Interviewer: The target is a bacterial DsrE family protein: MEEKQEKIVYFCTSGADNAEKASICFAMANAGMALDMDVKVALQGKAVQLAQKGFTDHVPATGGFPALKKLISDYIAQGGEIHVCKPCMEERNIADSDLIEGAQVTAGGTLNIMAAASDAQMVY

The starting antibody Fv, its heavy (HC) and light (LC) chains each numbered sequentially, is: VH: EVQLVQSGAEVKKPGSSVKVSCKASGYTFTGGPMHWVRQAPGQGLEWIGEISFRKGVTNYNQKFKDRATLTVDKSTSTAYMELSSLRSEDTAVYYCARQELLPFFYFQMVIWGQGTLVTVSS VL: DIQMTQSPSSVSASVGDRVTITCKASQGIDSSFAWYQQKPGKSPKLLIYAANNLASGVPSRFSDSGSGTDFTLTISSLQPEDFATYFCQQYYDTTYTFGGGTKVEIK

Here is the predicted structure of the unmutated complex.
């Protein structure tokens, strides 16, 4: 019998403006992956910058967490999904081609569908 | 609690391939990625690569990318490492190691298989 | 690749001695490094990760120090069961690399 897999969506809304919150978001997403959950990360607002190529190179580790670059690379290495809010990218002049590999552009309505289809949602 | 049991020692000729198995038992196999590490006789440790169990995402050491293939069979809780075009310098003990999430959200290789000696001789 | 240069390659010491092993990374790796112990004929065993976080069951006589590029492992009072080879490892990069190892021999 296939085991039912809990679905969880992490909404990350802080970027370099609050690196600790951004770190908590990805740390919890990594913990969800380690618990074999179906994990999705949604980046909104300033957090969309975290998926820009090279951006996290300049964000030092904070809050006792690994550096944000390491948290994100670990998440991707586990097969974690990163969904980046399209309107938030447009507001910041971020092109689809500016995103790191492993991140995908997602329309705002799709983020609501993701949340509604999940068992739990966490906002950071 | 979780154990990793590897397949037995193998003797291979240069130019051939070897496929080493690593069977997980105990708790869930579906946790963090499985890593493969080798150690030539009297030498240090060398990381070959990793494979995420759930989606099969692989990450290889570039040295091995053209010759190594990592796979997982979920139905048998078994990971495999295949190395092709074997040379004498590939003679080593090959380990599988399971990644676990440790305090402060660090991932590390915690549970190791017993090792599989692969000898490549002409 | 990030090179991990480990020294000495071997050390002979008596029970009760303080033993120090050093590791140098070819570039800064923050606290993304670990120490492993390997006894003859056995698999490596994680000792310390992310600067002074002892793995489960590791005795308090093991400690490390350093950050950036220069790291040390210290055994404050060597015990007979500490005869082993010790490896440092970086996990800062997507390609993990290990030091060459230090064999600790009991006189």
């Amino acid at each position: 019998m296939e085991e039912k897999q809990e679905k969880i969506v992490y909404f990350c809304t802080s970027g370099a403006d609050n690196a600790e919150k951004a770190s908590i978001c990805f740390a919890m997403a990594n913990a969800g992956m380690a618990l074999d959950m179906d994990v999705k990360v949604a980046l909104q607002g300033k957090a969309v910058q975290l998926a820009q190529k090279g951006f996290t190179d300049h964000v030092p580790a904070t809050g006792g967490f690994p550096a944000l670059k390491k948290l994100i690379s670990d998440y991707i290495a586990q097969g974690g999904e990163i969904h980046v809010c399209k309107p938030c990218m447009e507001e910041r002049n971020i092109a689809d081609s500016d995103l790191i590999e492993g991140a995908q552009v997602t329309a705002g309505g799709t983020l609501n569908i993701m949340a509604a289809a999940s068992d739990a949602q966490m906002v950071y | 609690e979780v154990q990793l049991v590897q397949s037995g020692a193998e003797v291979k000729k240069p130019g051939s391939s070897v496929k080493v198995s690593c069977k997980a038992s105990g708790y869930t196999f579906t946790g963090g990625p499985m890593h493969w590490v080798r150690q030539a006789p009297g030498q240090g440790l060398e990381w070959i690569g990793e494979i995420s169990f759930r989606k099969g995402v692989t990450n290889y050491n570039q040295k091995f990318k053209d010759r190594a293939t990592l796979t997982v069979d979920k139905s048998t809780s078994t990971a495999y490492m295949e190395l092709s075009s074997l040379r004498s310098e590939d003679t080593a003990v090959y380990y599988c190691a399971r990644q676990e999430l440790l305090p402060f959200f660090y991932f590390q290789m915690v549970i190791w298989g017993q090792g599989t000696l692969v000898t490549v001789s002409s | 690749d990030i090179q991990m240069t480990q020294s000495p390659s071997s050390v002979s010491a008596s029970v009760g001695d303080r033993v120090t092993i050093t590791c140098k990374a070819s570039q800064g790796i923050d606290s993304s490094f670990a120490w492993y112990q390997q006894k003859p004929g056995k698999s490596p065993k994680l000792l310390i990760y992310a600067a002074n976080n002892l793995a489960s069951g590791v005795p308090s006589r093991f400690s490390d120090s350093g950050s950036g590029t220069d790291f040390t492992l210290t055994i404050s009072s060597l015990q007979p069961e500490d005869f082993a080879t010790y490896f440092c490892q970086q996990y800062y990069d997507t390609t993990y690399t290990f030091g060459g190892g230090t064999k600790v021999e009991i006189k």

Designer: Every structure and binding effect here is a computed prediction rather than a measurement.

Interviewer: If HC S52N and LC Y91N go into the binder, is the complex more or less stable?

Designer: More stable, by prediction, so this becomes the baseline. HC Asn52 keeps serine's contact with target Gln78, and its longer amide side chain adds a hydrogen bond to that residue's backbone. LC 91 bonds to target Lys70 through its own backbone either way. HC Arg54 also gains a bond to the backbone of target Met37. Neither mutation can take sole credit.

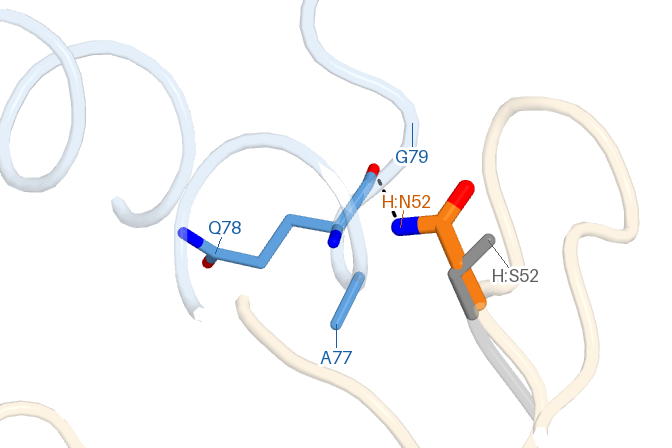
HC S52N beside target Ala77, Gln78 and Gly79, with the old side chain gray, the new one orange and target residues blue. The close-ups each come from a single predicted structure, whose polar contacts are dashed; a bond that most other predictions lack is treated as absent in the text.

Interviewer: Does HC P33S with LC N91Y reduce affinity?

Designer: No, predicted affinity is about unchanged, and the baseline stays. HC Pro33 rests against target Gln78, which the smaller serine only grazes. LC Tyr91 retains the backbone bond to target Lys70. HC Arg54 and Lys55 each lose a bond to the target backbone, at no evident net cost.

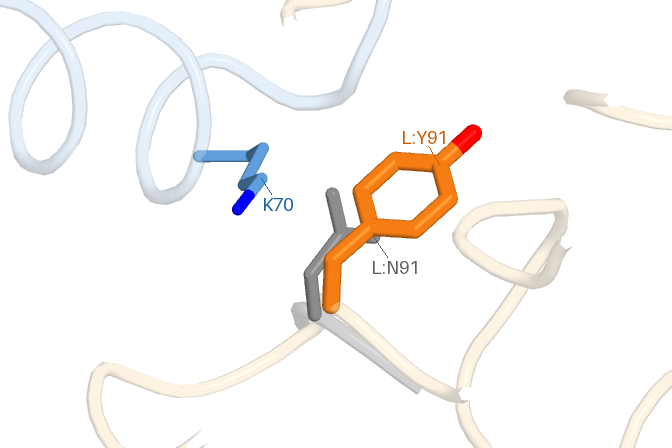
LC N91Y beside target Lys70.

Interviewer: Does HC P33N favour binding or disfavour it?

Designer: It strongly favours modelled binding and joins the baseline. Asparagine keeps this CDR-H1 position against target Gln78 and adds a hydrogen bond to the backbone of target Ala77. Proline has no donor to offer a carbonyl, so that bond plausibly explains much of the gain. HC Phe107 also picks up contact with target Ala34.

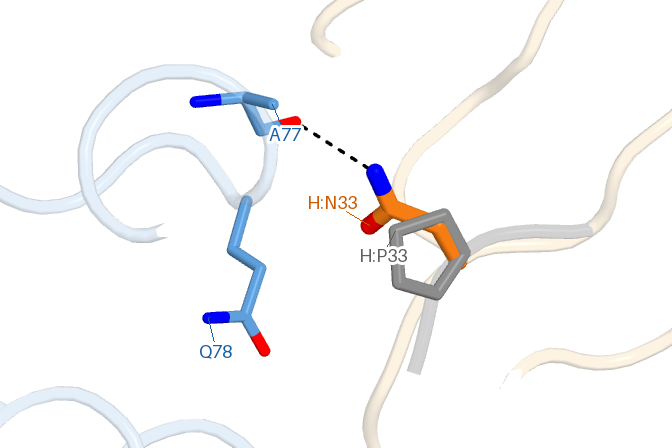
HC P33N beside target Ala77 and Gln78.

Interviewer: Categorise HC N33L with HC K55H: affinity-enhancing, reducing or neutral.

Designer: Affinity-reducing, by prediction. HC Leu33 touches target Ala77 and Gln78, but its hydrocarbon side chain cannot hydrogen-bond. HC His55 lies against target Gly79, without lysine's bond to that backbone or its salt bridge to target Glu81. A new bond from HC Gln99 to target Gln78 apparently falls short of compensating, and either mutation could be responsible.

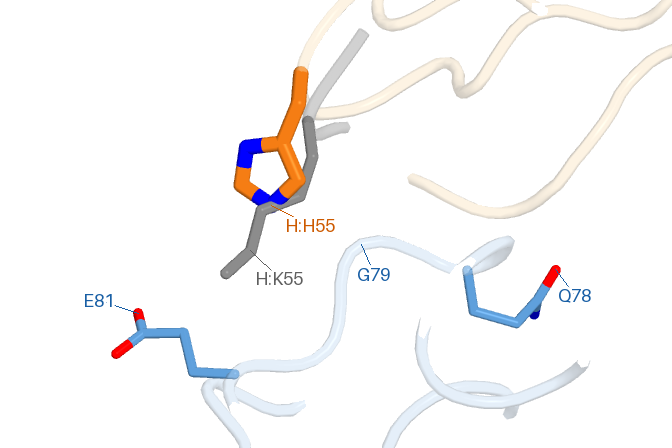
HC K55H beside target Gln78, Gly79 and Glu81.

Interviewer: Should HC N52S with HC F53L be considered a gain-of-binding variant?

Designer: No, computed binding is about level, so neither is kept. HC Ser52 still touches target Gln78 but gives up the backbone bond, while HC 53 has no lasting contact as either residue. That suggests the HC Asn52 bond is dispensable in this setting.

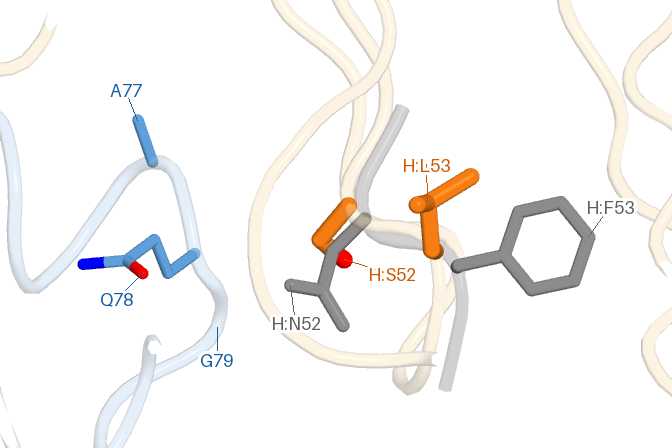
HC N52S and HC F53L with target Ala77, Gln78 and Gly79.

Interviewer: With HC V57W and HC F105W, would the complex be more or less stable?

Designer: Less stable, as modelled. HC Trp57 adds target Ala77 to valine's contact with target Gly79. In CDR-H3, HC Phe105 fits against target Ala27, Met28 and Phe65, and tryptophan trades that methionine for target Pro66. The larger ring may suit this hydrophobic patch less well, though either tryptophan could carry the cost.

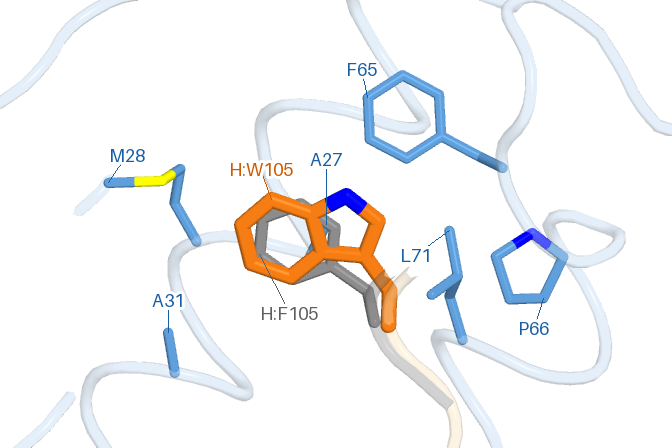
HC F105W among target Ala27, Met28, Ala31, Phe65, Pro66 and Leu71.

Interviewer: Do HC F107M and LC D93E reduce affinity?

Designer: No, expected affinity stays much the same, as does the baseline. HC Met107 keeps the ring's contacts with target Asp74 and Gln78 but loses target Asn30 and Ala34. LC Asp93 only brushes the target, whereas the longer glutamate forms a salt bridge with target Lys69. The loss and gain may cancel.

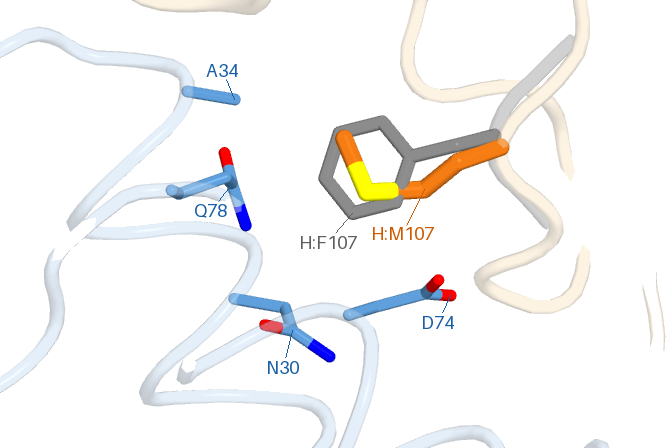
HC F107M among target Asn30, Ala34, Asp74 and Gln78.

Interviewer: Does HC N52T with HC Y106A favour binding or disfavour it?

Designer: It disfavours predicted binding. HC Thr52 lacks the bond to the backbone of target Gln78, and alanine removes the HC 106 ring that lies on target Pro66. The HC Lys55 salt bridge goes too. Since serine is tolerated at HC 52, I suspect the missing ring, though the pair cannot establish that.

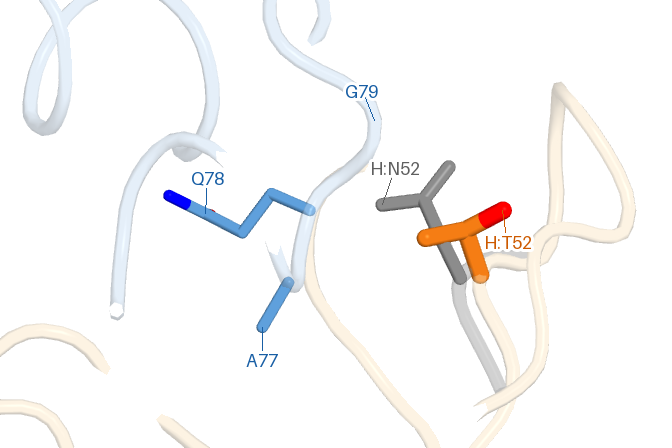
HC N52T beside target Ala77, Gln78 and Gly79.

Interviewer: How would you categorise HC K55H with LC N91Y?

Designer: Strongly affinity-reducing, by prediction, and the binder shifts on the target. HC His55 touches target Gln78 instead of bonding to target Gly79 and Glu81. LC 91 exchanges its bond to target Lys70 for one to the backbone of target Gly64. Both histidine variants fare worse, which casts suspicion on that residue, but neither isolates it.

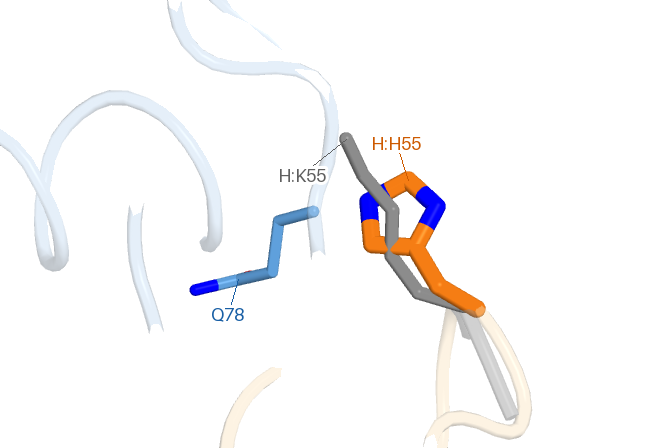
HC K55H beside target Gln78, with the old binder laid onto the new pose.

Interviewer: Is LC D30Y with LC S31N a gain-of-binding variant?

Designer: Yes, it gains predicted binding, and both enter the baseline. LC Asp30 hardly reaches target Ala67, whereas tyrosine spreads across target Pro60, Ala61 and Ala67. An aromatic ring probably suits that nonpolar loop surface better than a carboxylate. HC Tyr106 also gains a bond to the backbone of target Phe65, and LC Tyr92 meets target Lys70. LC 31 makes no steady contact either way, though an indirect contribution is possible.

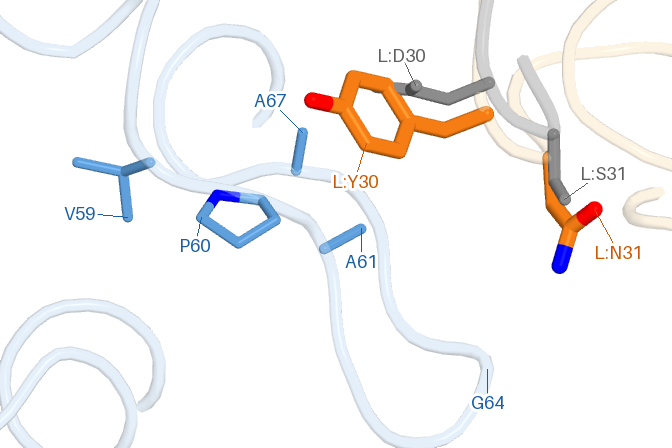
LC D30Y and LC S31N with target Val59, Pro60, Ala61, Gly64 and Ala67.

Interviewer: Would HC K55F and HC F104G make the complex more or less stable?

Designer: About equally stable, as modelled, so neither is kept. HC Phe55 replaces lysine's hydrogen bond and salt bridge with packing against target Met33 and Gly79. Glycine at HC 104 gives up most of the ring's contact with target Phe65. The new nonpolar contact may offset these losses.

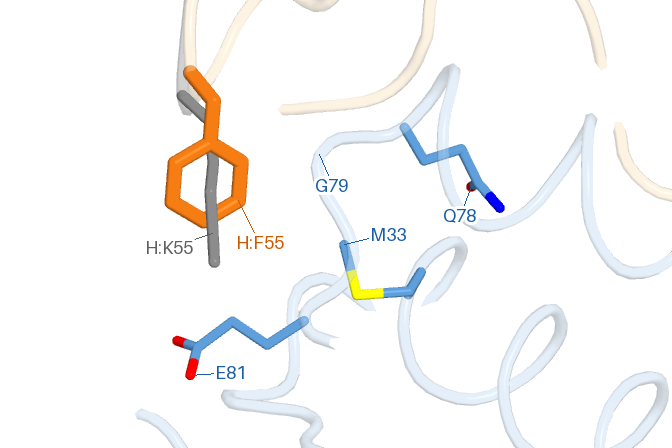
HC K55F among target Met33, Gln78, Gly79 and Glu81.

Interviewer: Does HC G31T with HC Y106F reduce affinity?

Designer: No, computed affinity holds roughly steady, and the baseline stands. Where HC Gly31 skims the surface, threonine bonds to the backbone of target Met33 and touches target Asp36. HC Phe106, lacking the hydroxyl, loses bonds to the backbone of target Gly64 and Phe65 but still covers both and target Pro66. The ring may matter more than the hydroxyl, unless threonine masks a loss.

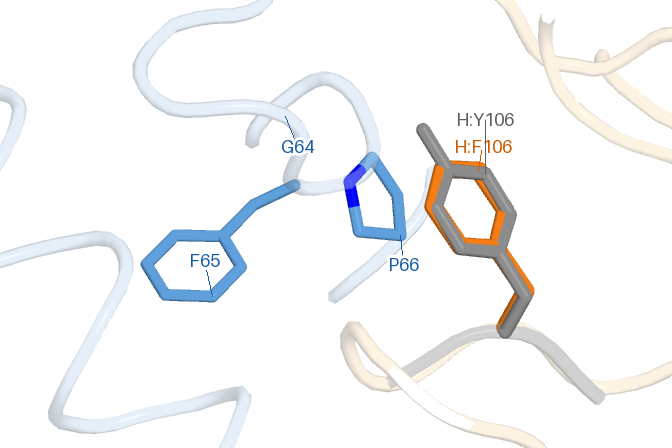
HC Y106F beside target Gly64, Phe65 and Pro66.

Interviewer: Do HC K55F and HC T58K favour binding or disfavour it?

Designer: Neither, the prediction suggests, so they are left out. HC Phe55 again lies against target Met33 and Gly79, and HC 58 has no persistent contact before or after. The salt bridge to target Glu81 therefore looks replaceable, and its loss alone is unlikely to explain the histidine variants.

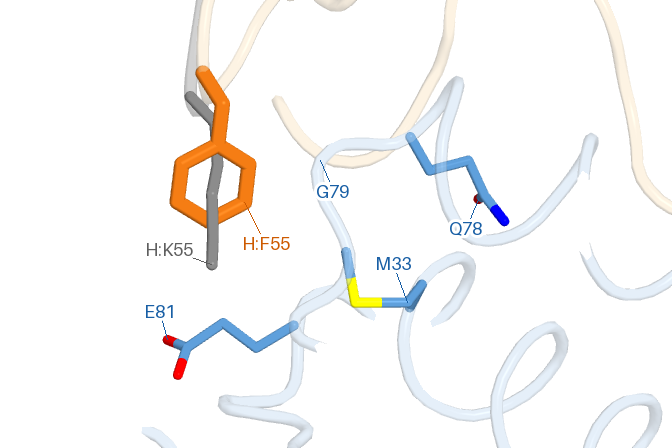
HC K55F beside target Met33, Gln78, Gly79 and Glu81.

Interviewer: Categorise HC M34I with LC N53R.

Designer: Affinity-neutral, by prediction, with no change of baseline. Neither position steadily engages the target with either side chain. HC Phe104 and Phe105 gain a little packing, without apparent benefit.

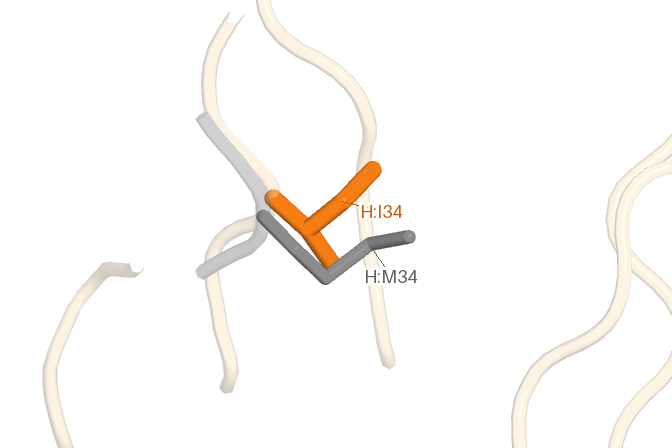
HC M34I, with no target residue close enough to draw.

Interviewer: Should HC F104L with LC N91S count as a gain of binding?

Designer: No, the expected effect is neutral, and neither is adopted. HC Leu104 only grazes target Phe65, where phenylalanine makes firmer contact, so this ring again seems optional. LC Ser91 preserves the bond to target Lys70, as suits an interaction made by the binder's backbone.

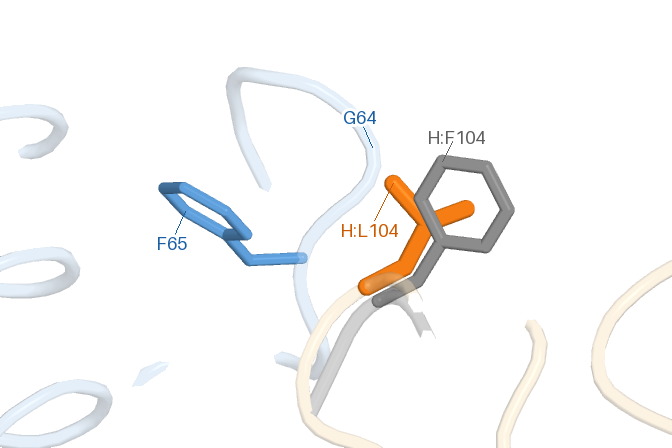
HC F104L beside target Gly64 and Phe65.

Interviewer: If HC F29Y and HC Y106L go in, is the complex more or less stable?

Designer: Less stable, by prediction. HC Tyr29 reaches target Leu35 and Asp36, which phenylalanine does not. But HC Leu106 retains only target Pro66, losing tyrosine's packing and backbone bonds at target Gly64 and Phe65. Alongside the alanine and phenylalanine variants, this suggests that loop prefers a flat aromatic ring, although each comes with a second mutation.

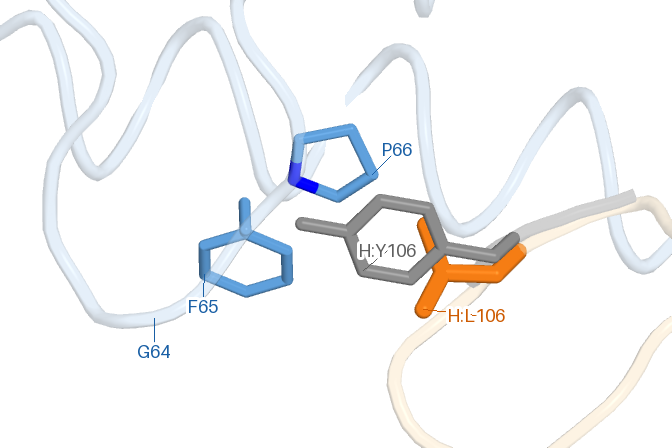
HC Y106L beside target Gly64, Phe65 and Pro66.

Interviewer: Which design is best overall?

Designer: The one carrying HC P33N and S52N with LC D30Y, S31N and Y91N. It has a confidently modelled interface and is predicted to bind far better than the start: VH: EVQLVQSGAEVKKPGSSVKVSCKASGYTFTGGNMHWVRQAPGQGLEWIGEINFRKGVTNYNQKFKDRATLTVDKSTSTAYMELSSLRSEDTAVYYCARQELLPFFYFQMVIWGQGTLVTVSS VL: DIQMTQSPSSVSASVGDRVTITCKASQGIYNSFAWYQQKPGKSPKLLIYAANNLASGVPSRFSDSGSGTDFTLTISSLQPEDFATYFCQQNYDTTYTFGGGTKVEIK

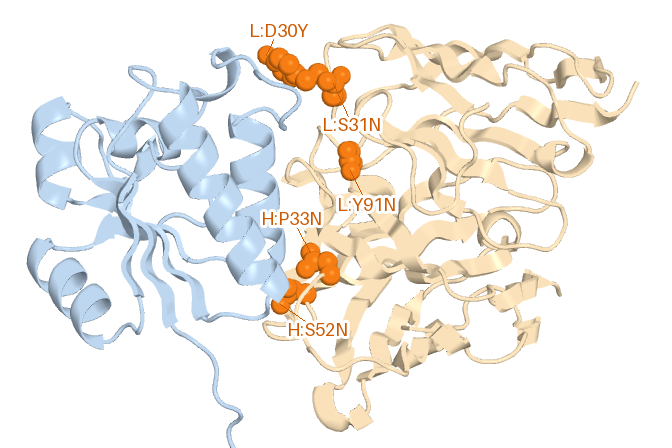
The final complex, target pale blue and binder pale orange, with side chains that differ from the start as orange spheres.

Interviewer: What does this target want from a binder?

Designer: The predictions favour hydrogen bonds to the exposed backbone around target Ala77 and Gln78, above all from asparagine at HC 33, the only mutation assessed alone. HC 52 accepts asparagine or serine. Nearby, HC Arg54 pairs with target Asp36, and HC 55 takes either lysine for target Glu81 or phenylalanine for target Met33.

They also favour aromatic rings along the target loop from Pro60 to Ala67: tyrosine at LC 30, tyrosine or phenylalanine at HC 106, and phenylalanine at HC 105. HC Leu101 and Phe107 supply packing against the target's helices, while HC 104 looks tolerant.

They argue against leucine at HC 33, histidine at HC 55, alanine or leucine at HC 106, and tryptophans at HC 57 and 105 together, though each of those cautions rests on paired mutations.